The target is a phage gp6-like head-tail connector protein from Paraburkholderia, or possibly one domain of it.

Target sequence: MSTPAYEIVSIDDAKKWMRVDGTAMEADIELALAGATASVYAYLKRPAPYSESDPAPANVVQAIVLLAGMFIRDPDIADASSWQAGYLPAPIVSILYPLRDPALS

Starting 77-residue minibinder: SEKEKIKKLLKEMKEKEEDPGGLISILKELIKIFEGNPKYYSVIKSLEIQLKYAKEKGKIKKSLISFVINIIYNILN

Computed backbone of the complex, before any changes:
């Protein structure tokens, strides 16, 4: 149907949430959103991406926005000091935990 | 194996954090490994944006490397 990829959180939505005007932060916000979105997908181990016909629930949207915002405010949150970088911050895990299949590894 | 190739690329990324050309090459290889599999759409999109960032800024942001490693670690485990 649509050729453009479905975006769970657009850059425009993220800018509104972060109360950012103009274009100066767009590259950093785009990077943070891309990382946050992929990290949430990897955490949930979802077999199919969300889409316009199967949209992300509100708690997934909130998790992505919050994680991207954390990255913008504190870039060290994604510090690669440990190989266990698959760890999400506790507030993000709390939001996402109900969606994770309890029997899922 | 594909898993071992990915692990090697991640080690090289950490070794090349002062080498934007090397990082760009590794990101392209990772994209190629995952392309064509709709399961990894979000990973590919993230890698493409990170590649774009590296090209446009002409430098490496260390937190970019951390995000890539975090994403792929969750995929492999």

The site centers on a helical stretch of the target, with acidic Asp28 and Glu30 at one end, Leu31 beside them, and a run of small residues, Ala34, Gly35 and Ala38, further along. Target Phe71 and Ala78 lie nearby. The binder meets this surface mainly through helices 3 and 4. All structures and binding effects described here are computed, and none has been measured in a laboratory. Each candidate mutates the working design, the best binder up to that point, and is compared with it.

With Leu64→Met in helix 4, the binder is predicted to outperform the starting design. Leucine only grazes target Leu31, whereas methionine rests against both Leu31 and Phe71. Its longer, flexible side chain probably reaches further into this hydrophobic patch. Met64 enters the working design.

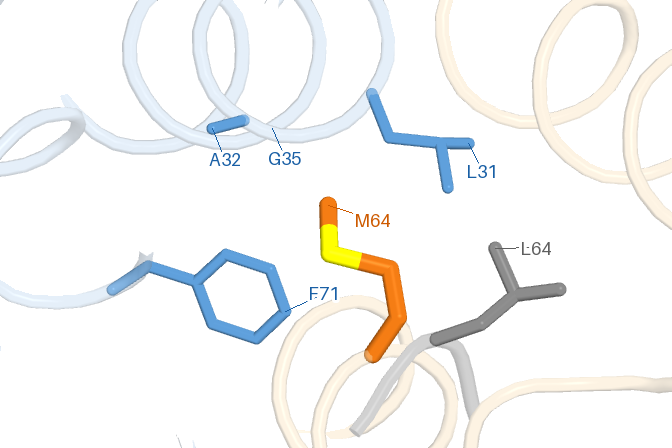
Leu64→Met near target Leu31 and Phe71, with the old side chain in gray, the new one in orange and target residues in blue. Only one of the repeated predictions is pictured each time, with dashes for its possible hydrogen bonds; only those that persist from model to model count as bonds in the text.

In modelled binding, the Tyr41→Phe variant is essentially unchanged. This loop tyrosine has no steady contact, while phenylalanine lies against the target's own Tyr41 and its loop from Arg46 to Pro49. Binder Ser42 loses touch with target Ala38. The added contacts bring no clear benefit, and the tyrosine stays.

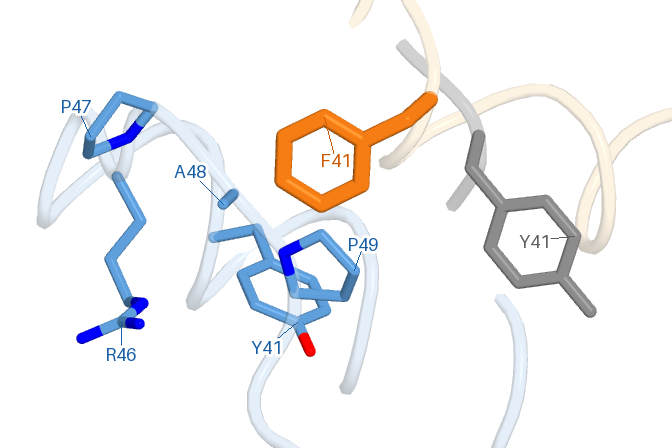
Tyr41→Phe beside target Tyr41 and the Arg46 to Pro49 loop.

Against the working design, the Ile71→Glu variant loses on predicted affinity. Both side chains touch target Ala38 and Ser39 from helix 4, and binder Phe67 gains a contact with Ser39. The likely cost is chemical, since a carboxylate sheds water here without finding a charged partner. Ile71 is retained.

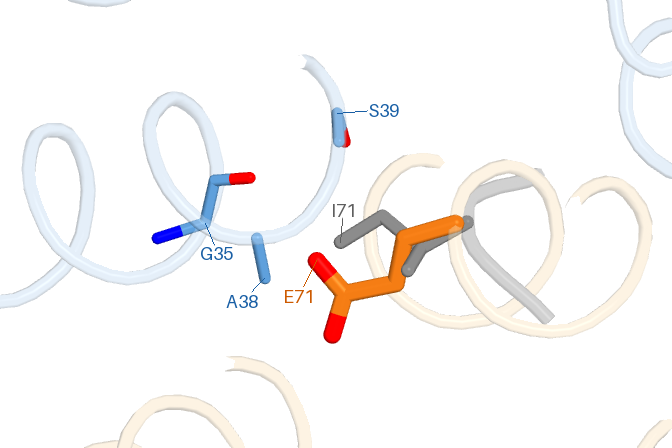
Ile71→Glu with target Gly35, Ala38 and Ser39.

Lys61→Glu is expected to weaken binding sharply. The loop lysine forms a salt bridge with target Asp28 and leans on Leu31. With glutamate, no reliable bound arrangement emerges. Placing a negative charge beside Asp28 plausibly turns attraction into repulsion, and the mutation is dropped.

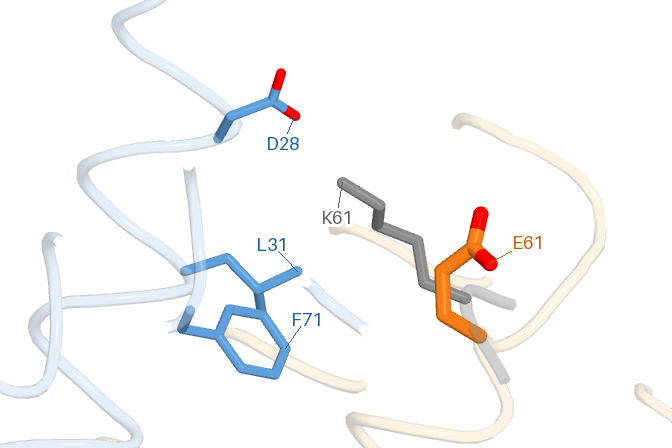
Lys61→Glu near target Asp28, Leu31 and Phe71.

The combination of Tyr53→Phe, Lys62→Tyr, Met64→Ile and Asn74→Leu is flagged for a possible loss of affinity. In helix 3, Phe53 keeps target Ala27 but gives up Leu31 and, lacking a hydroxyl, the hydrogen bond to Asp28. Ile64 keeps Leu31 but loses target Phe71, and Tyr62 finds no stable partner. Leu74 does engage target Ser39, Gly86, Tyr87 and Leu88, where asparagine made only glancing contact. The losses may outweigh this gain, but no single mutation can be blamed. None is kept.

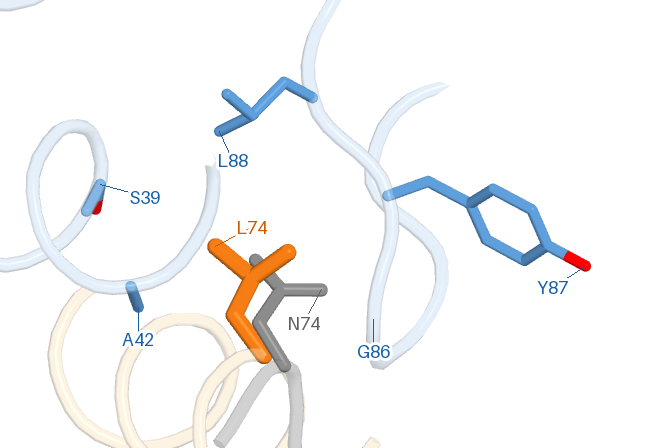
Asn74→Leu with target Ser39, Gly86, Tyr87 and Leu88.

In the presence of Phe67→Met, modelled binding appears about the same. From helix 4, the phenylalanine ring touches target Gly35, Ala36, Leu67 and Trp83. Methionine keeps Gly35 and exchanges the others for target Phe71, while the backbone of binder Asn74 gains a hydrogen bond to target Lys45. The position seems not to require an aromatic ring, but the working design stays as it is.

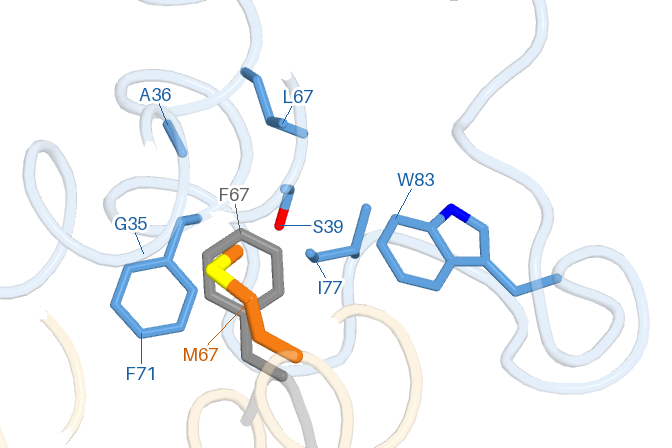
Phe67→Met among target Gly35, Ala36, Phe71 and Trp83.

With Lys52→Tyr in place, the binder is predicted to underperform the working design by a wide margin. The lysine reaches from helix 3 to form a salt bridge with target Glu30. Neutral tyrosine cannot replace that pairing, and the variant has no dependable docking position. The charge pair may help locate the binder, and Lys52 remains.

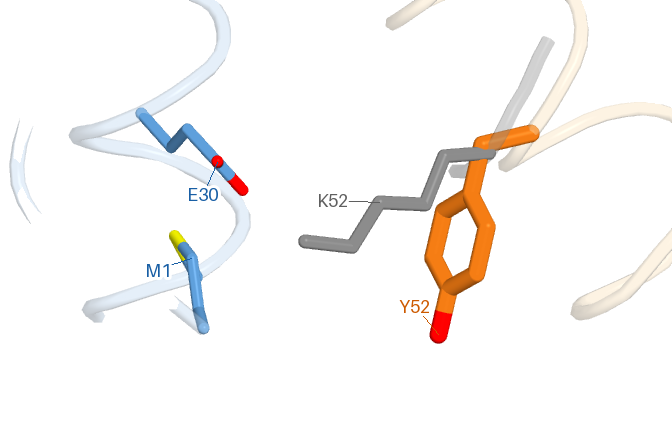
Lys52→Tyr near target Met1 and Glu30, with the variant overlaid on the earlier design's pose.

Computed binding of the Gln50→Val variant is impaired. Glutamine in helix 3 lies against target Leu31, while the shorter valine makes no lasting contact. Two neighboring interactions also disappear: the salt bridge from binder Lys52 to target Glu30 and the hydrogen bond from binder Tyr53 to target Asp28. Gln50 may therefore steady this whole end of the interface, and it is retained.

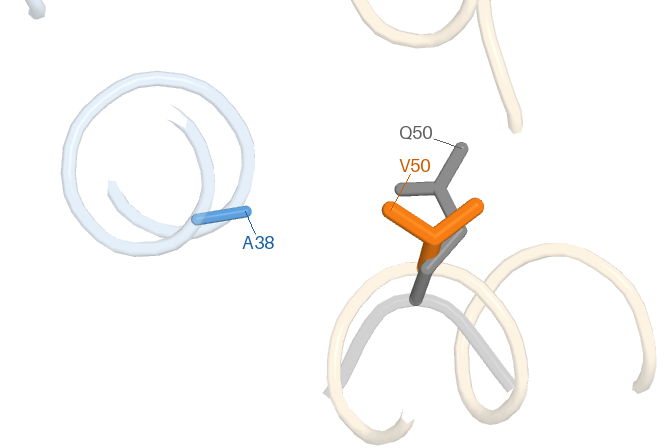
Gln50→Val with target Ala38, the earlier binder overlaid on the new pose.

Compared with the working design, the Ile71→Gln variant loses on modelled affinity. Glutamine preserves the contacts with target Ala38 and Ser39, touches Gly35 and hydrogen-bonds to its backbone. Because a neutral amide falls short as glutamate did, charge is unlikely to be the whole problem. This spot seems to prefer a nonpolar side chain, and Ile71 stays.

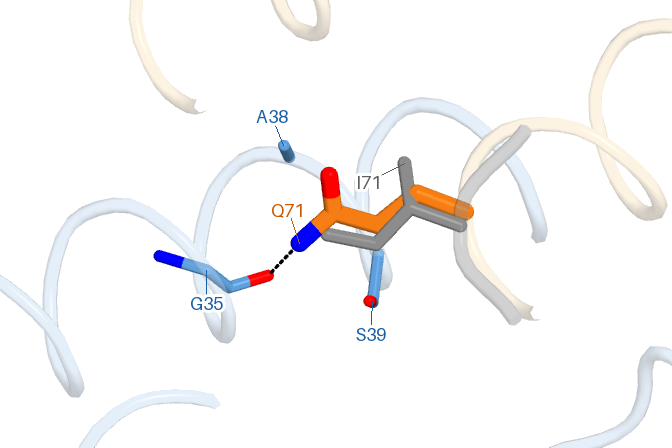
Ile71→Gln with target Gly35, Ala38 and Ser39.

Phe67→Leu is expected to improve binding. Leucine keeps target Gly35 and Trp83, releases target Ala36 and Leu67, and picks up target Phe71. Elsewhere, binder Tyr41 gains a hydrogen bond to the backbone of target Arg46, and binder Ser42 leaves Ala38. Methionine also reached Phe71 without a predicted gain, so leucine's compact, branched shape may be what suits the shallow surface over Gly35. Leu67 joins Met64 in the working design.

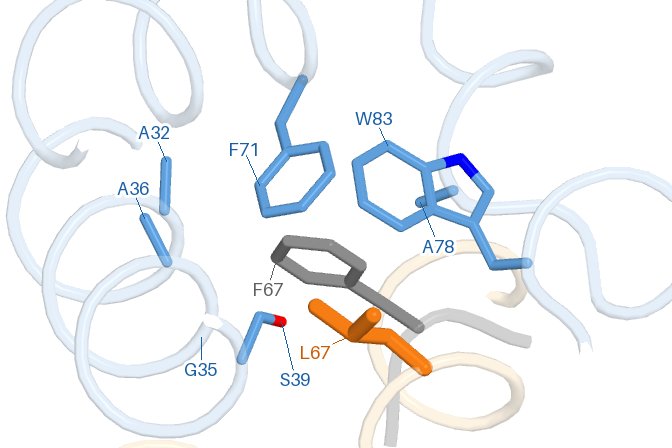
Phe67→Leu among target Gly35, Phe71, Ala78 and Trp83.

Tyr41→Phe, now on the Leu67 background, is flagged as probably making no difference to predicted affinity. Here the tyrosine already touches target Tyr41, Ala48 and Pro49 and hydrogen-bonds to the Arg46 backbone. Phenylalanine trades that bond for close contact with Arg46 and Pro47. Either ring seems to serve, and the tyrosine is kept.

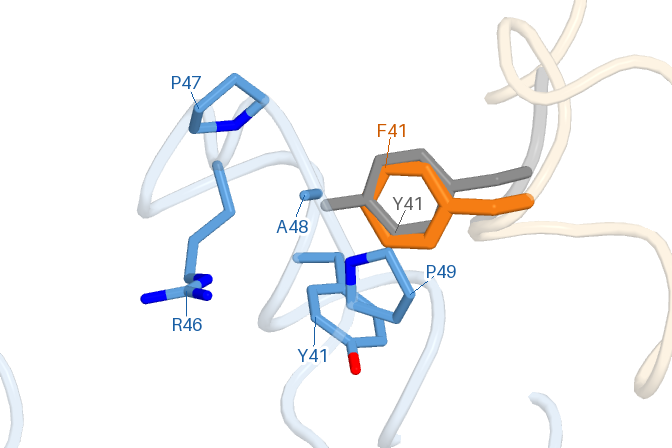
Tyr41→Phe on the Leu67 background, beside target Tyr41 and Arg46 to Pro49.

In the presence of Met64→Leu, modelled binding appears greatly diminished. Restoring the original leucine keeps target Leu31 but loses target Phe71. Binder Tyr41 also loses its hydrogen bond and its hold on target Tyr41 and Ala48, while binder Ser66 and Asn74 gain contacts with target Asp79 and Lys45, respectively. The result supports the inference that methionine's reach to Phe71 matters, and Met64 stays.

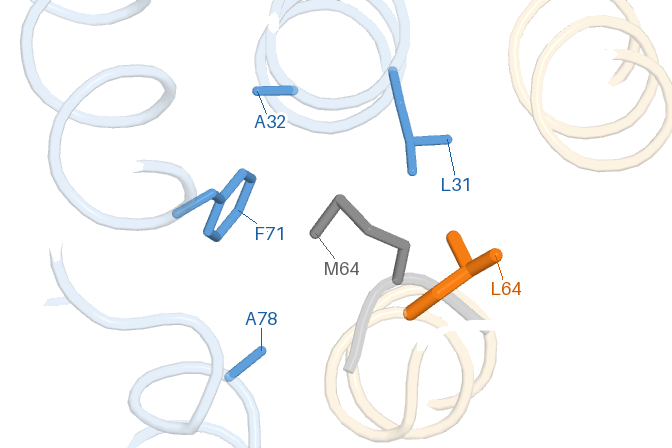
Met64→Leu with target Leu31, Phe71 and Ala78.

With Ser46→Ile, Gln50→Leu, Tyr53→Arg and Met64→Leu together, the binder is predicted to fall far below the working design. Ile46 adds target Leu31 to its Ala34 contact, and Arg53 forms a salt bridge with target Asp28 and a hydrogen bond to the Ala27 backbone. However, Leu50 only brushes Leu31, Leu64 again misses Phe71, and the binder shifts, losing much of the grip of its Tyr41. Met64→Leu is very costly alone and could account for the result, leaving the other effects unresolved. All four are discarded.

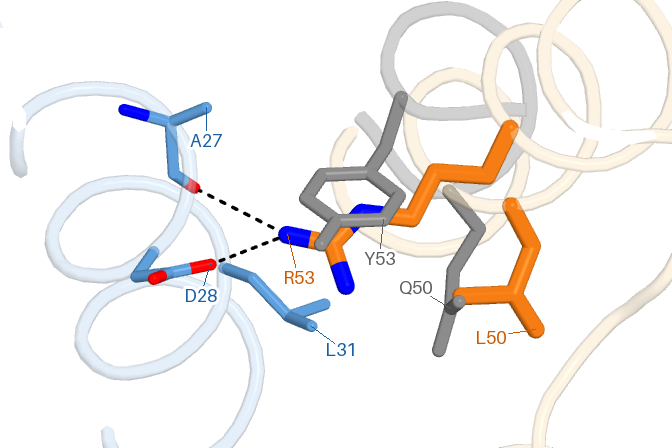
Tyr53→Arg and Gln50→Leu with target Ala27, Asp28 and Leu31.

For the variant combining Lys32→Glu, Tyr41→Phe, Ser46→Asp and Ala54→Val, predicted binding is improved. Position 32 in helix 2 and position 54 in helix 3 have no steady target contact before or after, and Asp46 touches target Ala34 as serine did. Phe41 spans target Tyr41 and Arg46 to Pro49, but that mutation alone made no clear difference. The contacts do not explain the gain, which cannot be assigned to any one change. All four pass into the working design.

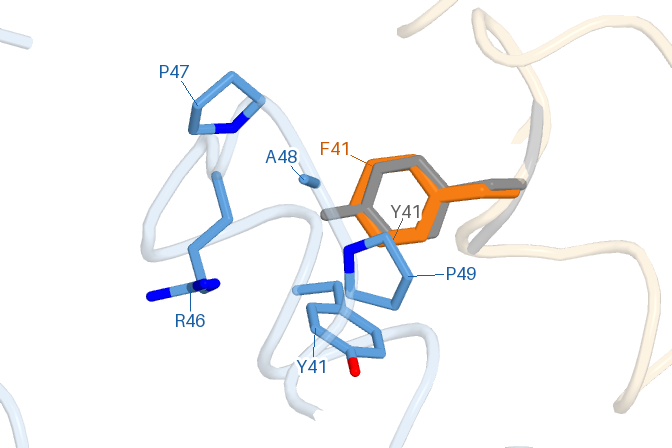
Tyr41→Phe in the combined variant, with target Tyr41 and Arg46 to Pro49.

Against this working design, the variant carrying Tyr53→His, Leu67→Met, Ile71→Val and Asn74→Leu loses on predicted affinity. His53 hydrogen-bonds to target Glu30 in place of Asp28. Met67 exchanges target Ala78 for Ala32, Val71 adds Gly35, and Leu74 again meets Ser39 and Gly86 to Leu88. Binder Lys61 regains a salt bridge with Asp28, but both it and binder Ile49 lose target Leu31. Poorer coverage of Leu31 may contribute, although the four effects cannot be separated. The set is not adopted.

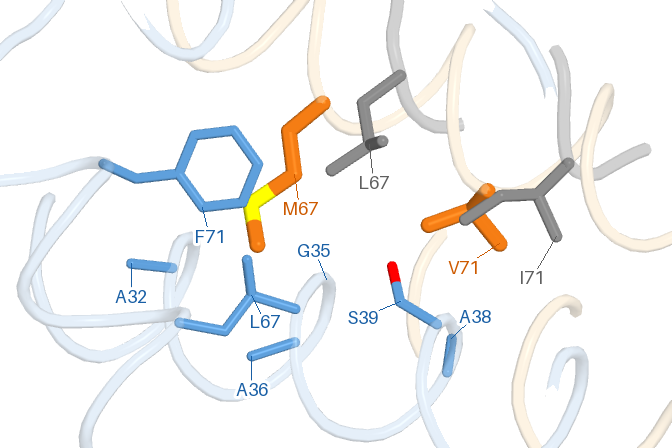
Leu67→Met and Ile71→Val with target Ala32, Gly35, Ala38, Ser39 and Phe71.

Ile71→Phe is expected to weaken binding severely. The ring keeps target Ala38 but contacts Ala42 instead of Ser39, and binder Phe41 loses target Arg46 and Pro47. Hydrophobicity alone is apparently insufficient, as a bulky ring may prevent the two helices from sitting closely. Ile71 is retained.

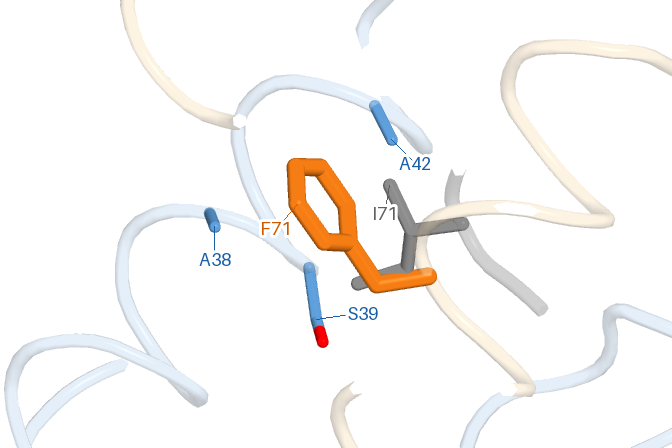
Ile71→Phe with target Ala38, Ser39 and Ala42.

Lys52→Val is flagged for a possible large loss of affinity. The salt bridge to target Glu30 disappears, valine holds no consistent contact, and the binder docks differently. Both a large and a small uncharged replacement thus fare poorly, which suggests that the lysine's charge and reach are what count. The mutation is not kept.

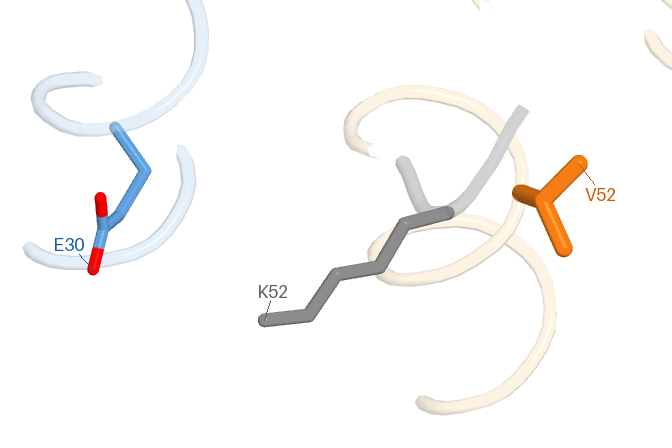
Lys52→Val beside target Glu30.

The best design overall carries Lys32→Glu, Tyr41→Phe, Ser46→Asp, Ala54→Val, Leu64→Met and Phe67→Leu. It is predicted to bind far better than the starting design, and its interface is modelled with confidence.

Final sequence: SEKEKIKKLLKEMKEKEEDPGGLISILKELIEIFEGNPKYFSVIKDLEIQLKYVKEKGKIKKSMISLVINIIYNILN

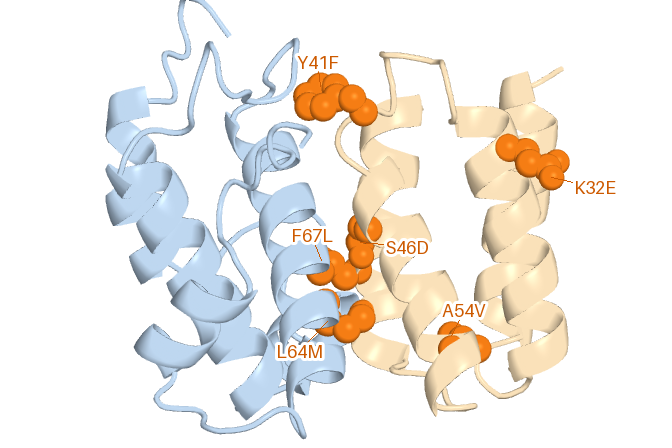
The final complex, with the target in pale blue, the binder in pale orange and side chains that differ from the start as orange spheres.

The predictions favor a binder that covers target Leu31 and Phe71 with well-fitted aliphatic side chains. Binder position 64 does best with methionine, which reaches both, and position 67 with leucine, which lies over Gly35. Position 71 favors a medium-sized nonpolar residue, isoleucine, against target Ala38 and Ser39. Binder Ile49, Gln50, Tyr53 and Lys61 complete the cover of Leu31.

At the acidic end of the site, the predictions favor Lys52 paired with target Glu30 and a lysine at position 61, near Asp28. Tyr53 hydrogen-bonds to Asp28, although its replacements are tested only in combinations. At the other end, binder position 41 accepts either tyrosine or phenylalanine against the target's Arg46 to Pro49 loop.

The changes to avoid, on these predictions, are an uncharged residue at binder position 52, an acid at 61, valine at 50, leucine at 64, and polar or bulky side chains at 71. Extra contacts or hydrogen bonds do not by themselves raise predicted affinity; shape and charge suited to each part of the site appear to matter more.